Target, acyl-coenzyme A thioesterase 13 from Microbotryomycetes: MAASKAFVERVWQSFLKNAGHDANSFGHLKVTQVPKPGVVEAEMVVKQHQINRVGSLHGGLTSSLVDSMGSLALSSRGLWMTGVSTDINVTFVRAAPLGETVRLQAQVIGQGKTLAYTRVEMFSTKTGKLLAYGSHTKYIALALKSEQNVKFSEDGETQVE

Starting design, a minibinder of 91 residues: RIRIAIDEDDPKVAAFVRELMKDIADDYRDFFGGDDSDVVIDADAIPVEGGYFLQIRVILYDDDDDDDDDDDGVVIEQNLNFPVSDEEINQ

In silico complex, binder last:
């Protein structure tokens, strides 16, 4: 397993540990790939507790996935603490019905000394079509100072610090 | 060009927030624009337990080399709301 993916999985487990919103809303989400630092892919089956009254993935929960997936994209670059959300935007394109498997891809678009900007896209694994996309802006100045942070090789295969 | 405004009377807090706003503006130019992009940014600092809650408004405009055009195409506008601690301010 690539070092970056192993680290992302540890961060994801730390999100789940307190049995809070991430655990209760989409604890069954699986990180599938970290192709390189800054890009995280995951999959999730839409379950009963996640649907709105018309049988599709609730828009608020899609927004929460943009939140958490953006944070995991930052963790794939070696951040243990992934900062504080300052802005989240989500655009809904197509419904994700109960029982469908969705694929999410999160990407760090920019990372400076105070902010990070990530994008998240959600697709149907059945049709390949875009279901939703969003962005997540984070204040990371404190997170960048954490002693738990690591550094990876460019391909994310090894931890170099 | 970066235009900065802050509504805060405490000089230490105002100085910290001005530096932070400059860093944020630089990040926005890097992410979305370029070194010649114009940024307008202002902030309110609201006292809370152990620090301040910042409400920051940032607008980045595209900027071409035609200074006479006054073309104010907005590239991105965001409200960034987050806390900063007394420890951060006093470092």
């Amino acid at each position: 397993m690539a070092a970056s993916k192993a680290f992302v999985e540890r961060v994801w487990q730390s999100f789940l540990k307190n049995a809070g919103h991430d655990a209760n809303s989409f604890g069954h989400l699986k990180v599938t790939q970290v192709p390189k630092p800054g890009v995280v892919e995951a999959e999730m089956v839409v379950k009963q507790h996640q649907i709105n009254r018309v049988g599709s993935l609730h828009g608020g929960l899609t927004s929460s996935l943009v939140d958490s997936m953006g944070s995991l994209a930052l963790s794939s670059r070696g951040l243990w603490m992934t900062g504080v959300s300052t802005d989240i935007n989500v655009t809904f394109v197509r419904a994700a019905p109960l029982g469908e498997t969705v694929r999410l891809q999160a990407q760090v678009i920019g990372q400076g000394k105070t902010l990070a900007y990530t994008r998240v896209e959600m697709f149907s694994t059945k049709t390949g079509k875009l279901l939703a996309y969003g962005s997540h802006t984070k204040y990371i100045a404190l997170a960048l100072k954490s002693e738990q942070n690591v550094k990876f090789s460019e391909d994310g295969e090894t931890q170099v610090e | 060009r970066i235009r900065i405004a802050i509504d805060e009377d405490d000089p230490k807090v105002a100085a910290f927030v001005r530096e932070l706003m400059k860093d944020i503006a630089d990040d926005y130019r890097d992410f979305f624009g370029g070194d010649d992009s114009d940024v307008v940014i202002d902030a309110d600092a609201i006292p809370v337990e152990g620090g301040y809650f910042l409400q920051i408004r940032v607008i980045l405009y595209d900027d071409d080399d035609d200074d006479d055009d006054d073309d104010d195409g907005v590239v991105i506008e965001q409200n960034l709301n987050f806390p900063v601690s007394d420890e951060e301010i006093n470092q």

The site spans a set of target strands bearing Thr86, Asp87, Leu115, Tyr117, Thr137 and Tyr139, the loop from Gly112 to Thr114, and the helical residue Leu142. The binder's first helix lies against the loop and Leu115, its fourth strand runs past Thr86 and Thr137, and its second helix reaches Tyr139 and Leu142.

All structures and outcomes here are computed, and none has been confirmed by experiment. Each variant is made from and compared with the current lead, the best design up to that point.

## Variant 1

The first variant carries L80V + E88S + Q91H. In the starting binder, Leu80 rests on target Thr86 and Thr137, Glu88 hydrogen-bonds to target Tyr139 and touches Leu142, and Gln91 grazes target Lys145.

The combination is expected to reduce affinity and is set aside. No reliable binding pose emerges. Shorter side chains at 80 and 88 may fall short of their partners, but the three effects cannot be separated.

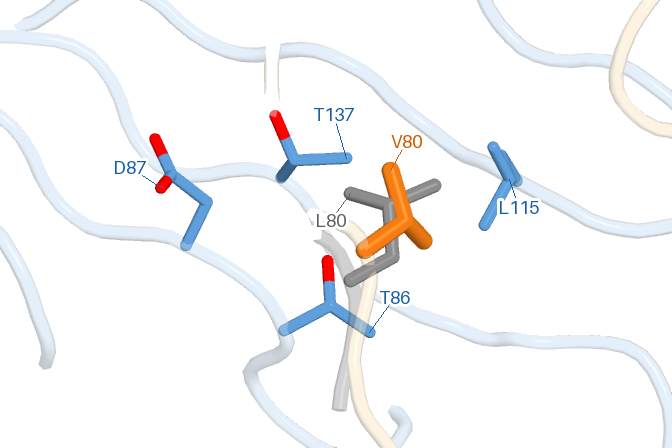
L80V is shown near target Thr86, Asp87, Leu115 and Thr137, with the old side chain gray, the new one orange and target residues blue. The close-ups each come from a single predicted structure, whose polar contacts are dashed; the description keeps to bonds found in a majority of the models.

## Variant 2

D27Q + Y28M alters the first helix. Binder Asp27 touches target Gly112 and hydrogen-bonds to the Thr114 side chain and the backbone of Thr114 and Leu115, while binder Tyr28 leans on Leu115.

Predicted affinity is essentially unchanged, so the starting design stays. Gln27 keeps the bond to Leu115 and packs against it but gives up the bonds to Thr114, and Met28 only brushes target Tyr117. Binder Gln78 gains a hydrogen bond to Tyr117 while binder Phe31 loses some packing, so gains and losses may cancel.

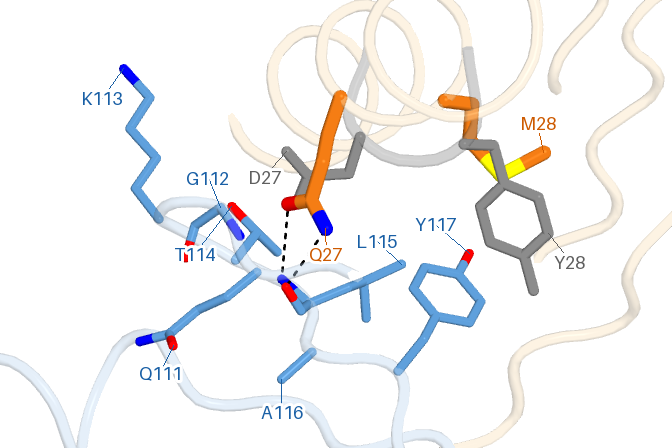
D27Q + Y28M is shown beside the target segment from Gln111 to Tyr117.

## Variant 3

D27E lengthens the binder aspartate that bonds to target Thr114 and Leu115, preserving its charge.

This replacement is expected to enhance affinity, and the variant becomes the current lead. Glu27 retains the earlier hydrogen bonds, adds one to the backbone of target Lys113 and packs against Thr114. The extra methylene probably seats the carboxylate better among the loop's backbone NH groups, outweighing some lost packing by binder Phe31.

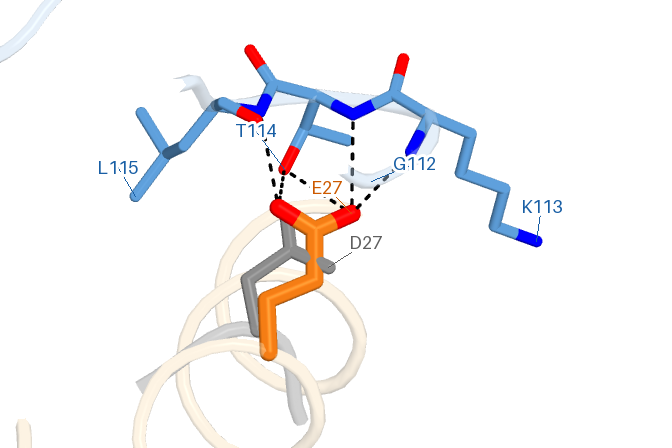
D27E appears with target Gly112, Lys113, Thr114 and Leu115.

## Variant 4

V48I enlarges a binder loop residue that has no persistent contact with the target.

No appreciable change in affinity is expected, and the replacement is not kept. Ile48 also stays clear of the interface, which likely explains the indifference.

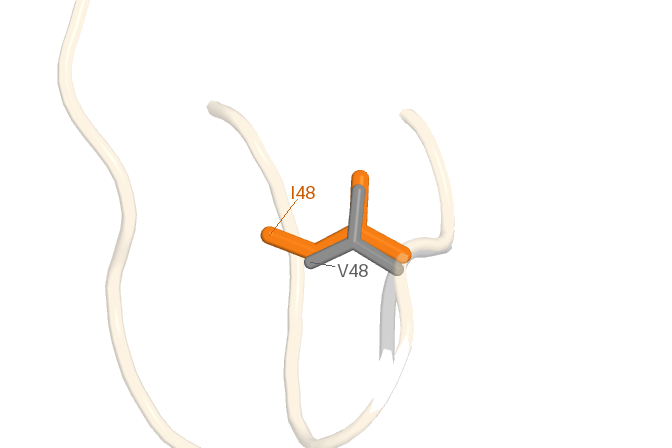
V48I is shown with no target residue near enough to draw.

## Variant 5

E27R + F31L + F82Y changes three interface positions. Binder Glu27 bonds to the target loop, Phe31 covers target Gly110, Gln111, Leu115 and Tyr117, and Phe82 lies against target Thr86 and Tyr139.

The set is expected to reduce affinity sharply, and the binder can no longer be placed with confidence. Arginine is poorly suited to accepting hydrogen bonds from backbone NH groups, though either phenylalanine replacement could also contribute.

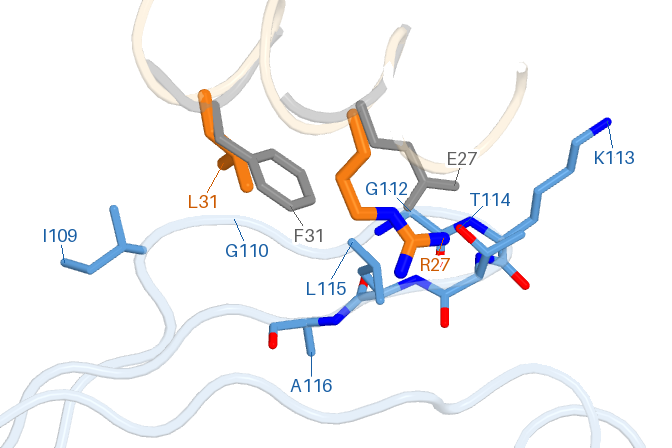
E27R + F31L is overlaid on the earlier design's pose, near target Gly110, Gly112, Lys113, Thr114 and Leu115.

## Variant 6

I76L moves the branch point of a side chain on the binder's fourth strand that packs against target Tyr117.

Predicted affinity falls, so Ile76 stays. Leu76 makes no lasting contact with the target, suggesting that meeting the tyrosine ring depends on shape as well as hydrophobicity.

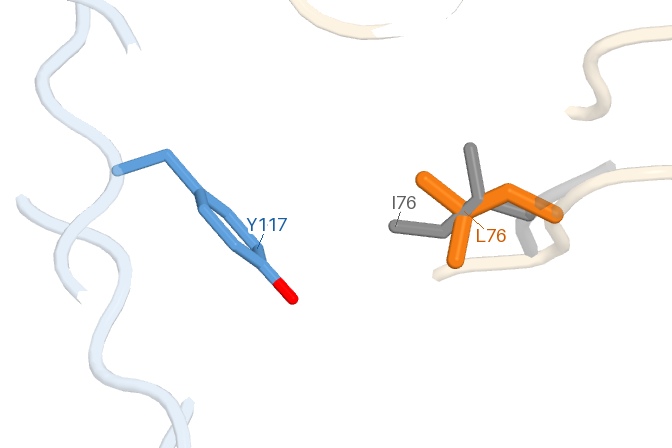
I76L is shown beside target Tyr117.

## Variant 7

E88M replaces the glutamate of the binder's second helix, which hydrogen-bonds to target Tyr139 and touches Leu142.

On its own, this is expected to reduce affinity greatly. Met88 packs against both target residues, but the hydrogen bond is gone. The tyrosine hydroxyl appears to need a polar partner, for which nonpolar contact is a poor substitute.

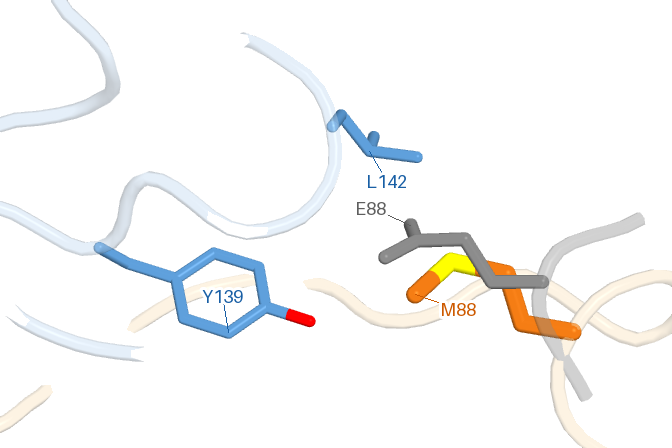
E88M is drawn with target Tyr139 and Leu142.

## Variant 8

F31I removes the binder ring that spans target Gly110, Gln111, Leu115 and Tyr117.

A reduction in affinity is expected. Ile31 reaches only Gly110, and binder Ile76 loses contact with Tyr117. A backbone hydrogen bond appears between binder Asn81 and target Thr86, but seemingly cannot make up for the broad coverage of the flat ring.

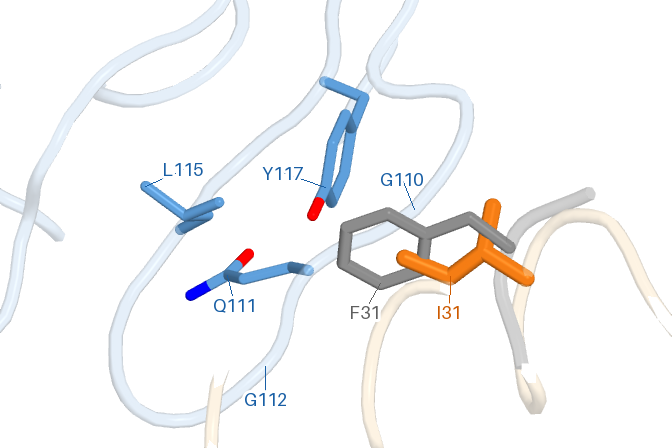
F31I is shown with target Gly110, Gln111, Gly112, Leu115 and Tyr117.

## Variant 9

P83S replaces a binder proline that lightly touches the target's Val84 and Tyr139.

Affinity is expected to stay about the same, and the current lead stands. Ser83 has no steady target contact. The backbone bond from binder Asn81 to target Thr86 appears again, while binder Gln78 loses packing against target Asp87. The proline's contacts seem dispensable.

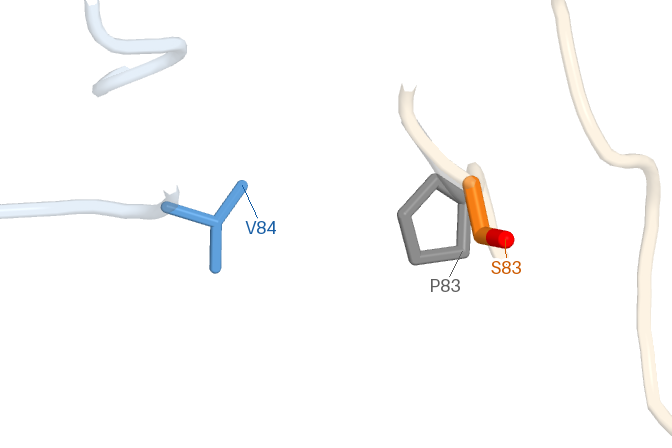
P83S appears next to target Val84.

## Variant 10

L20W + D23I + E27K reworks the face of the first helix that meets the target loop. Binder Leu20 and Asp23 touch target Thr114, Asp23 forms a salt bridge with target Lys113, and Glu27 bonds to the loop backbone.

A large loss of affinity is predicted, with no dependable pose. Removing both carboxylates and placing a lysine near Lys113 plausibly spoils the charge match, and the bulky tryptophan may add to the problem.

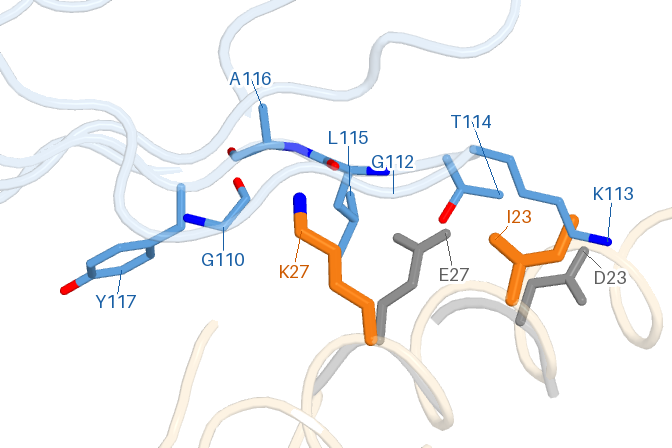
D23I + E27K is laid onto the earlier design's pose, beside target Gly112, Lys113, Thr114 and Leu115.

## Variant 11

L20E + E27Y replaces the binder leucine resting on target Thr114 and the glutamate bonded to the backbone from Lys113 to Leu115.

The pair is expected to reduce affinity severely, and the complex has no well-defined arrangement. Tyrosine probably cannot reproduce the carboxylate's bonds, and an acid at position 20 evidently offers no rescue, although neither replacement is tested alone.

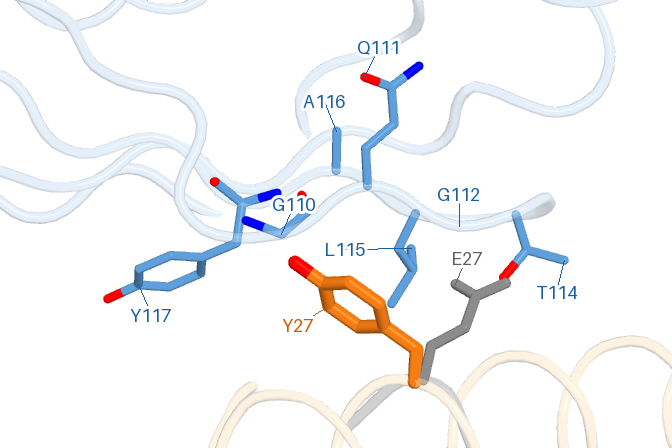
E27Y is superimposed on the earlier design's pose, near target Gly112, Thr114, Leu115 and Tyr117.

## Variant 12

In I24L + N79H, the outgoing binder residues are Ile24, which packs against target Leu115, and Asn79, which skims target Thr86 and Asp87.

Predicted affinity drops steeply. Without a trustworthy pose, the contacts do not explain so large an effect or show which replacement causes it.

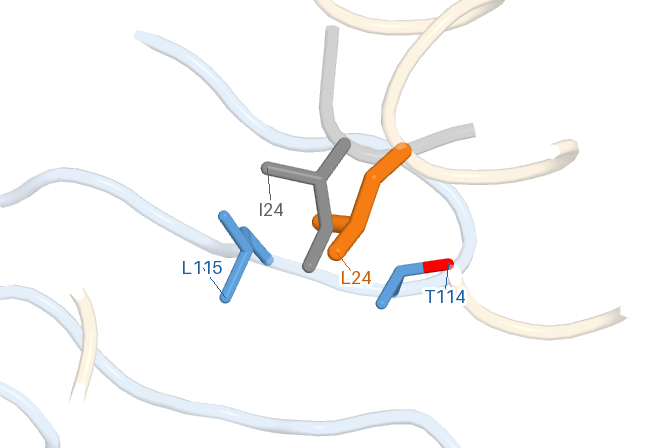
I24L is shown with target Thr114 and Leu115.

## Variant 13

F31M + I76V + P83A changes binder Phe31 and Ile76, which both contact target Tyr117, along with the peripheral Pro83.

Together they are expected to reduce affinity substantially, and the binder's placement becomes uncertain. Given variants 6, 8 and 9, disturbed packing around Tyr117 is a likelier cause than loss of the proline.

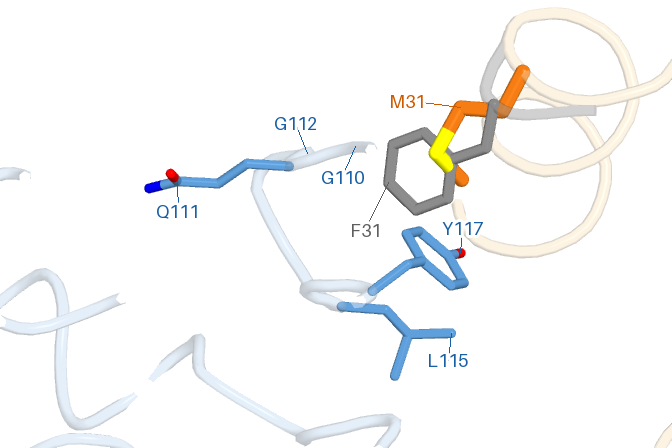
F31M is drawn near target Gly110, Gln111, Gly112, Leu115 and Tyr117.

## Variant 14

F82E + V84H puts polar side chains on the fourth strand, where binder Phe82 contacts target Thr86 and Tyr139 and binder Val84 just reaches Tyr139.

Much weaker binding is predicted, and no convincing pose is found. A carboxylate in place of the phenyl ring would remove aromatic packing and could partly bury a charge, though the histidine may share responsibility.

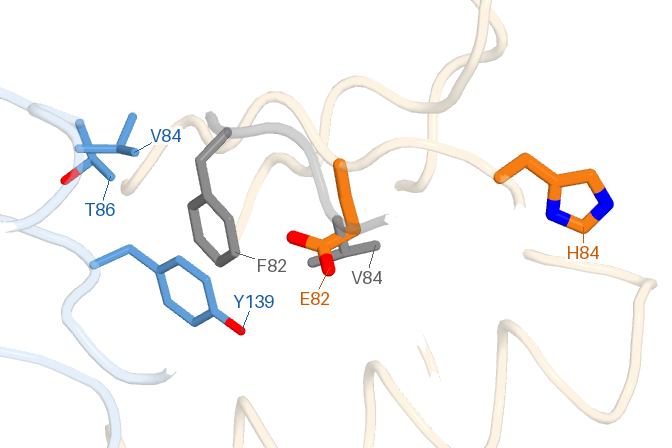
F82E + V84H is overlaid on the earlier design's pose, with the target's Val84, Thr86 and Tyr139.

## Variant 15

F16W + N81G replaces binder Phe16, which has no steady target contact, and binder Asn81, which grazes target Ser85 and Thr86.

The pair is expected to enhance affinity and joins D27E in the current lead. Gly81 forms a backbone-to-backbone hydrogen bond with Thr86, Trp16 brushes target Tyr139, and binder Gln78 shifts its packing from target Asp87 to Tyr117. Glycine may let the strands pair more closely. However, the same bond accompanies no gain in variants 8 and 9, and the tryptophan may also matter.

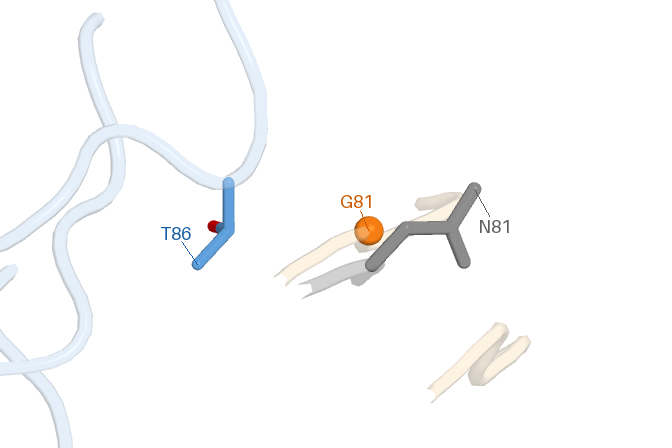
N81G is shown beside target Thr86.

## Variant 16

W16F + D35E + G81N reverses the latest replacements and lengthens binder Asp35, a loop residue without steady target contact. In the current lead, Trp16 skims target Tyr139 and Gly81 bonds to target Thr86.

This variant is expected to reduce affinity and is dropped. Asn81 lacks the backbone bond, and neither Phe16 nor Glu35 engages the target. The result supports the value of the Trp16 and Gly81 pair without separating them.

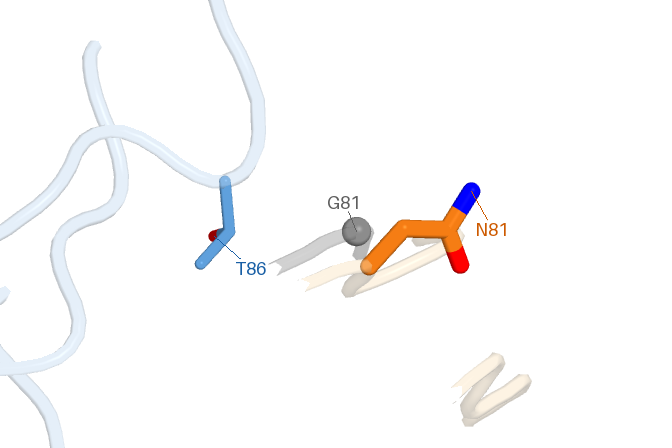
G81N is shown beside target Thr86.

## Variant 17

I24M + R57H + I59V changes binder Ile24, which touches target Leu115, and two residues of the binder's third strand that make no lasting target contact.

Enhanced affinity is predicted, and all three replacements pass into the current lead. Met24 still contacts Leu115, which binder Leu80 now reaches too, while His57 and Val59 remain off the interface. Flexible, unbranched methionine may allow closer packing than isoleucine or the leucine of variant 12, but the other replacements could act through the binder's fold.

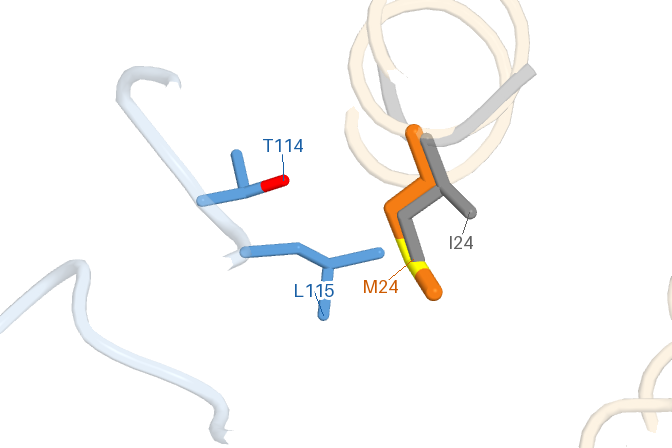
I24M appears with target Thr114 and Leu115.

## Variant 18

E27I + P83S replaces binder Glu27, hydrogen-bonded to target Lys113, Thr114 and Leu115, and binder Pro83, in marginal contact with target Val84.

The combination is expected to reduce affinity markedly and is not adopted. Ile27 packs against target Gln111, Gly112 and Leu115 but forms no hydrogen bonds to them. Binder Asp23 gains bonds to Thr114 while losing its salt bridge to Lys113, and binder Tyr28 leaves Leu115. Because P83S alone is neutral in variant 9, the missing carboxylate is the probable cause.

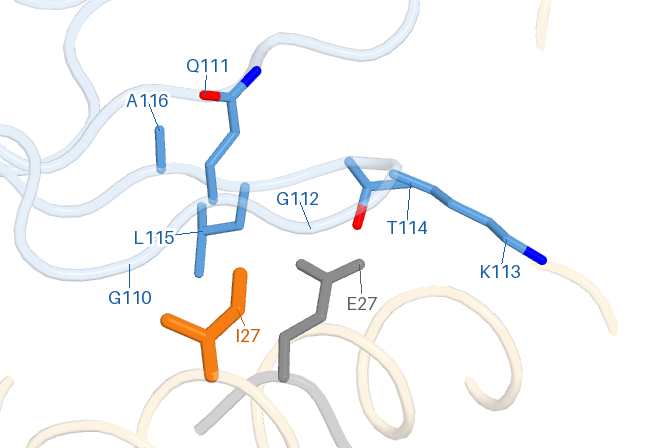
E27I is shown along the target segment from Gly110 to Ala116.

## Final design

The best design is variant 17, which carries F16W + I24M + D27E + R57H + I59V + N81G. Its interface is modelled with confidence, and its predicted affinity is far higher than that of the starting design.

Final sequence: RIRIAIDEDDPKVAAWVRELMKDMADEYRDFFGGDDSDVVIDADAIPVEGGYFLQIHVVLYDDDDDDDDDDDGVVIEQNLGFPVSDEEINQ

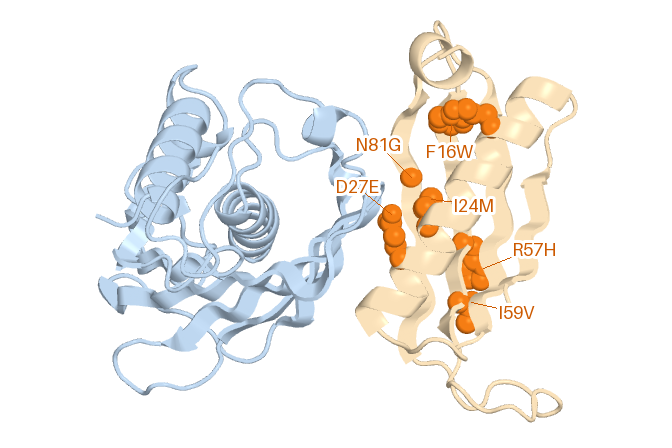
The whole final complex is shown with the target pale blue, the binder pale orange and side chains that differ from the start as orange spheres.

## What the target wants from a binder

The predictions favor a hydrophobic contact surface flanked by acidic side chains. At binder position 27, glutamate is the best residue tried, bonding to the target backbone from Lys113 to Leu115, while nearby Asp23 pairs with the Lys113 side chain. At position 88, glutamate supplies a hydrogen bond to target Tyr139 that methionine packing does not replace.

Between these anchors, the favored binder keeps an aromatic ring at 31 over target Leu115 and Tyr117, and isoleucine at 76 against Tyr117. Binder Met24, Leu80 and Phe82 extend the nonpolar surface toward target Tyr139, and Gly81 pairs with the backbone of target Thr86, although these four positions are tested only in combinations. Binder Gln78, never varied, bonds to target Asp87 and Thr137.

The predictions argue against basic, aromatic or aliphatic residues at 27 and polar ones at 82 and 84, all judged alongside other replacements. They also disfavor a nonpolar residue at 88, loss of the ring at 31, and even the conservative change to leucine at 76. Binder positions 48 and 83 tolerate the replacements tried singly but offer no predicted gain.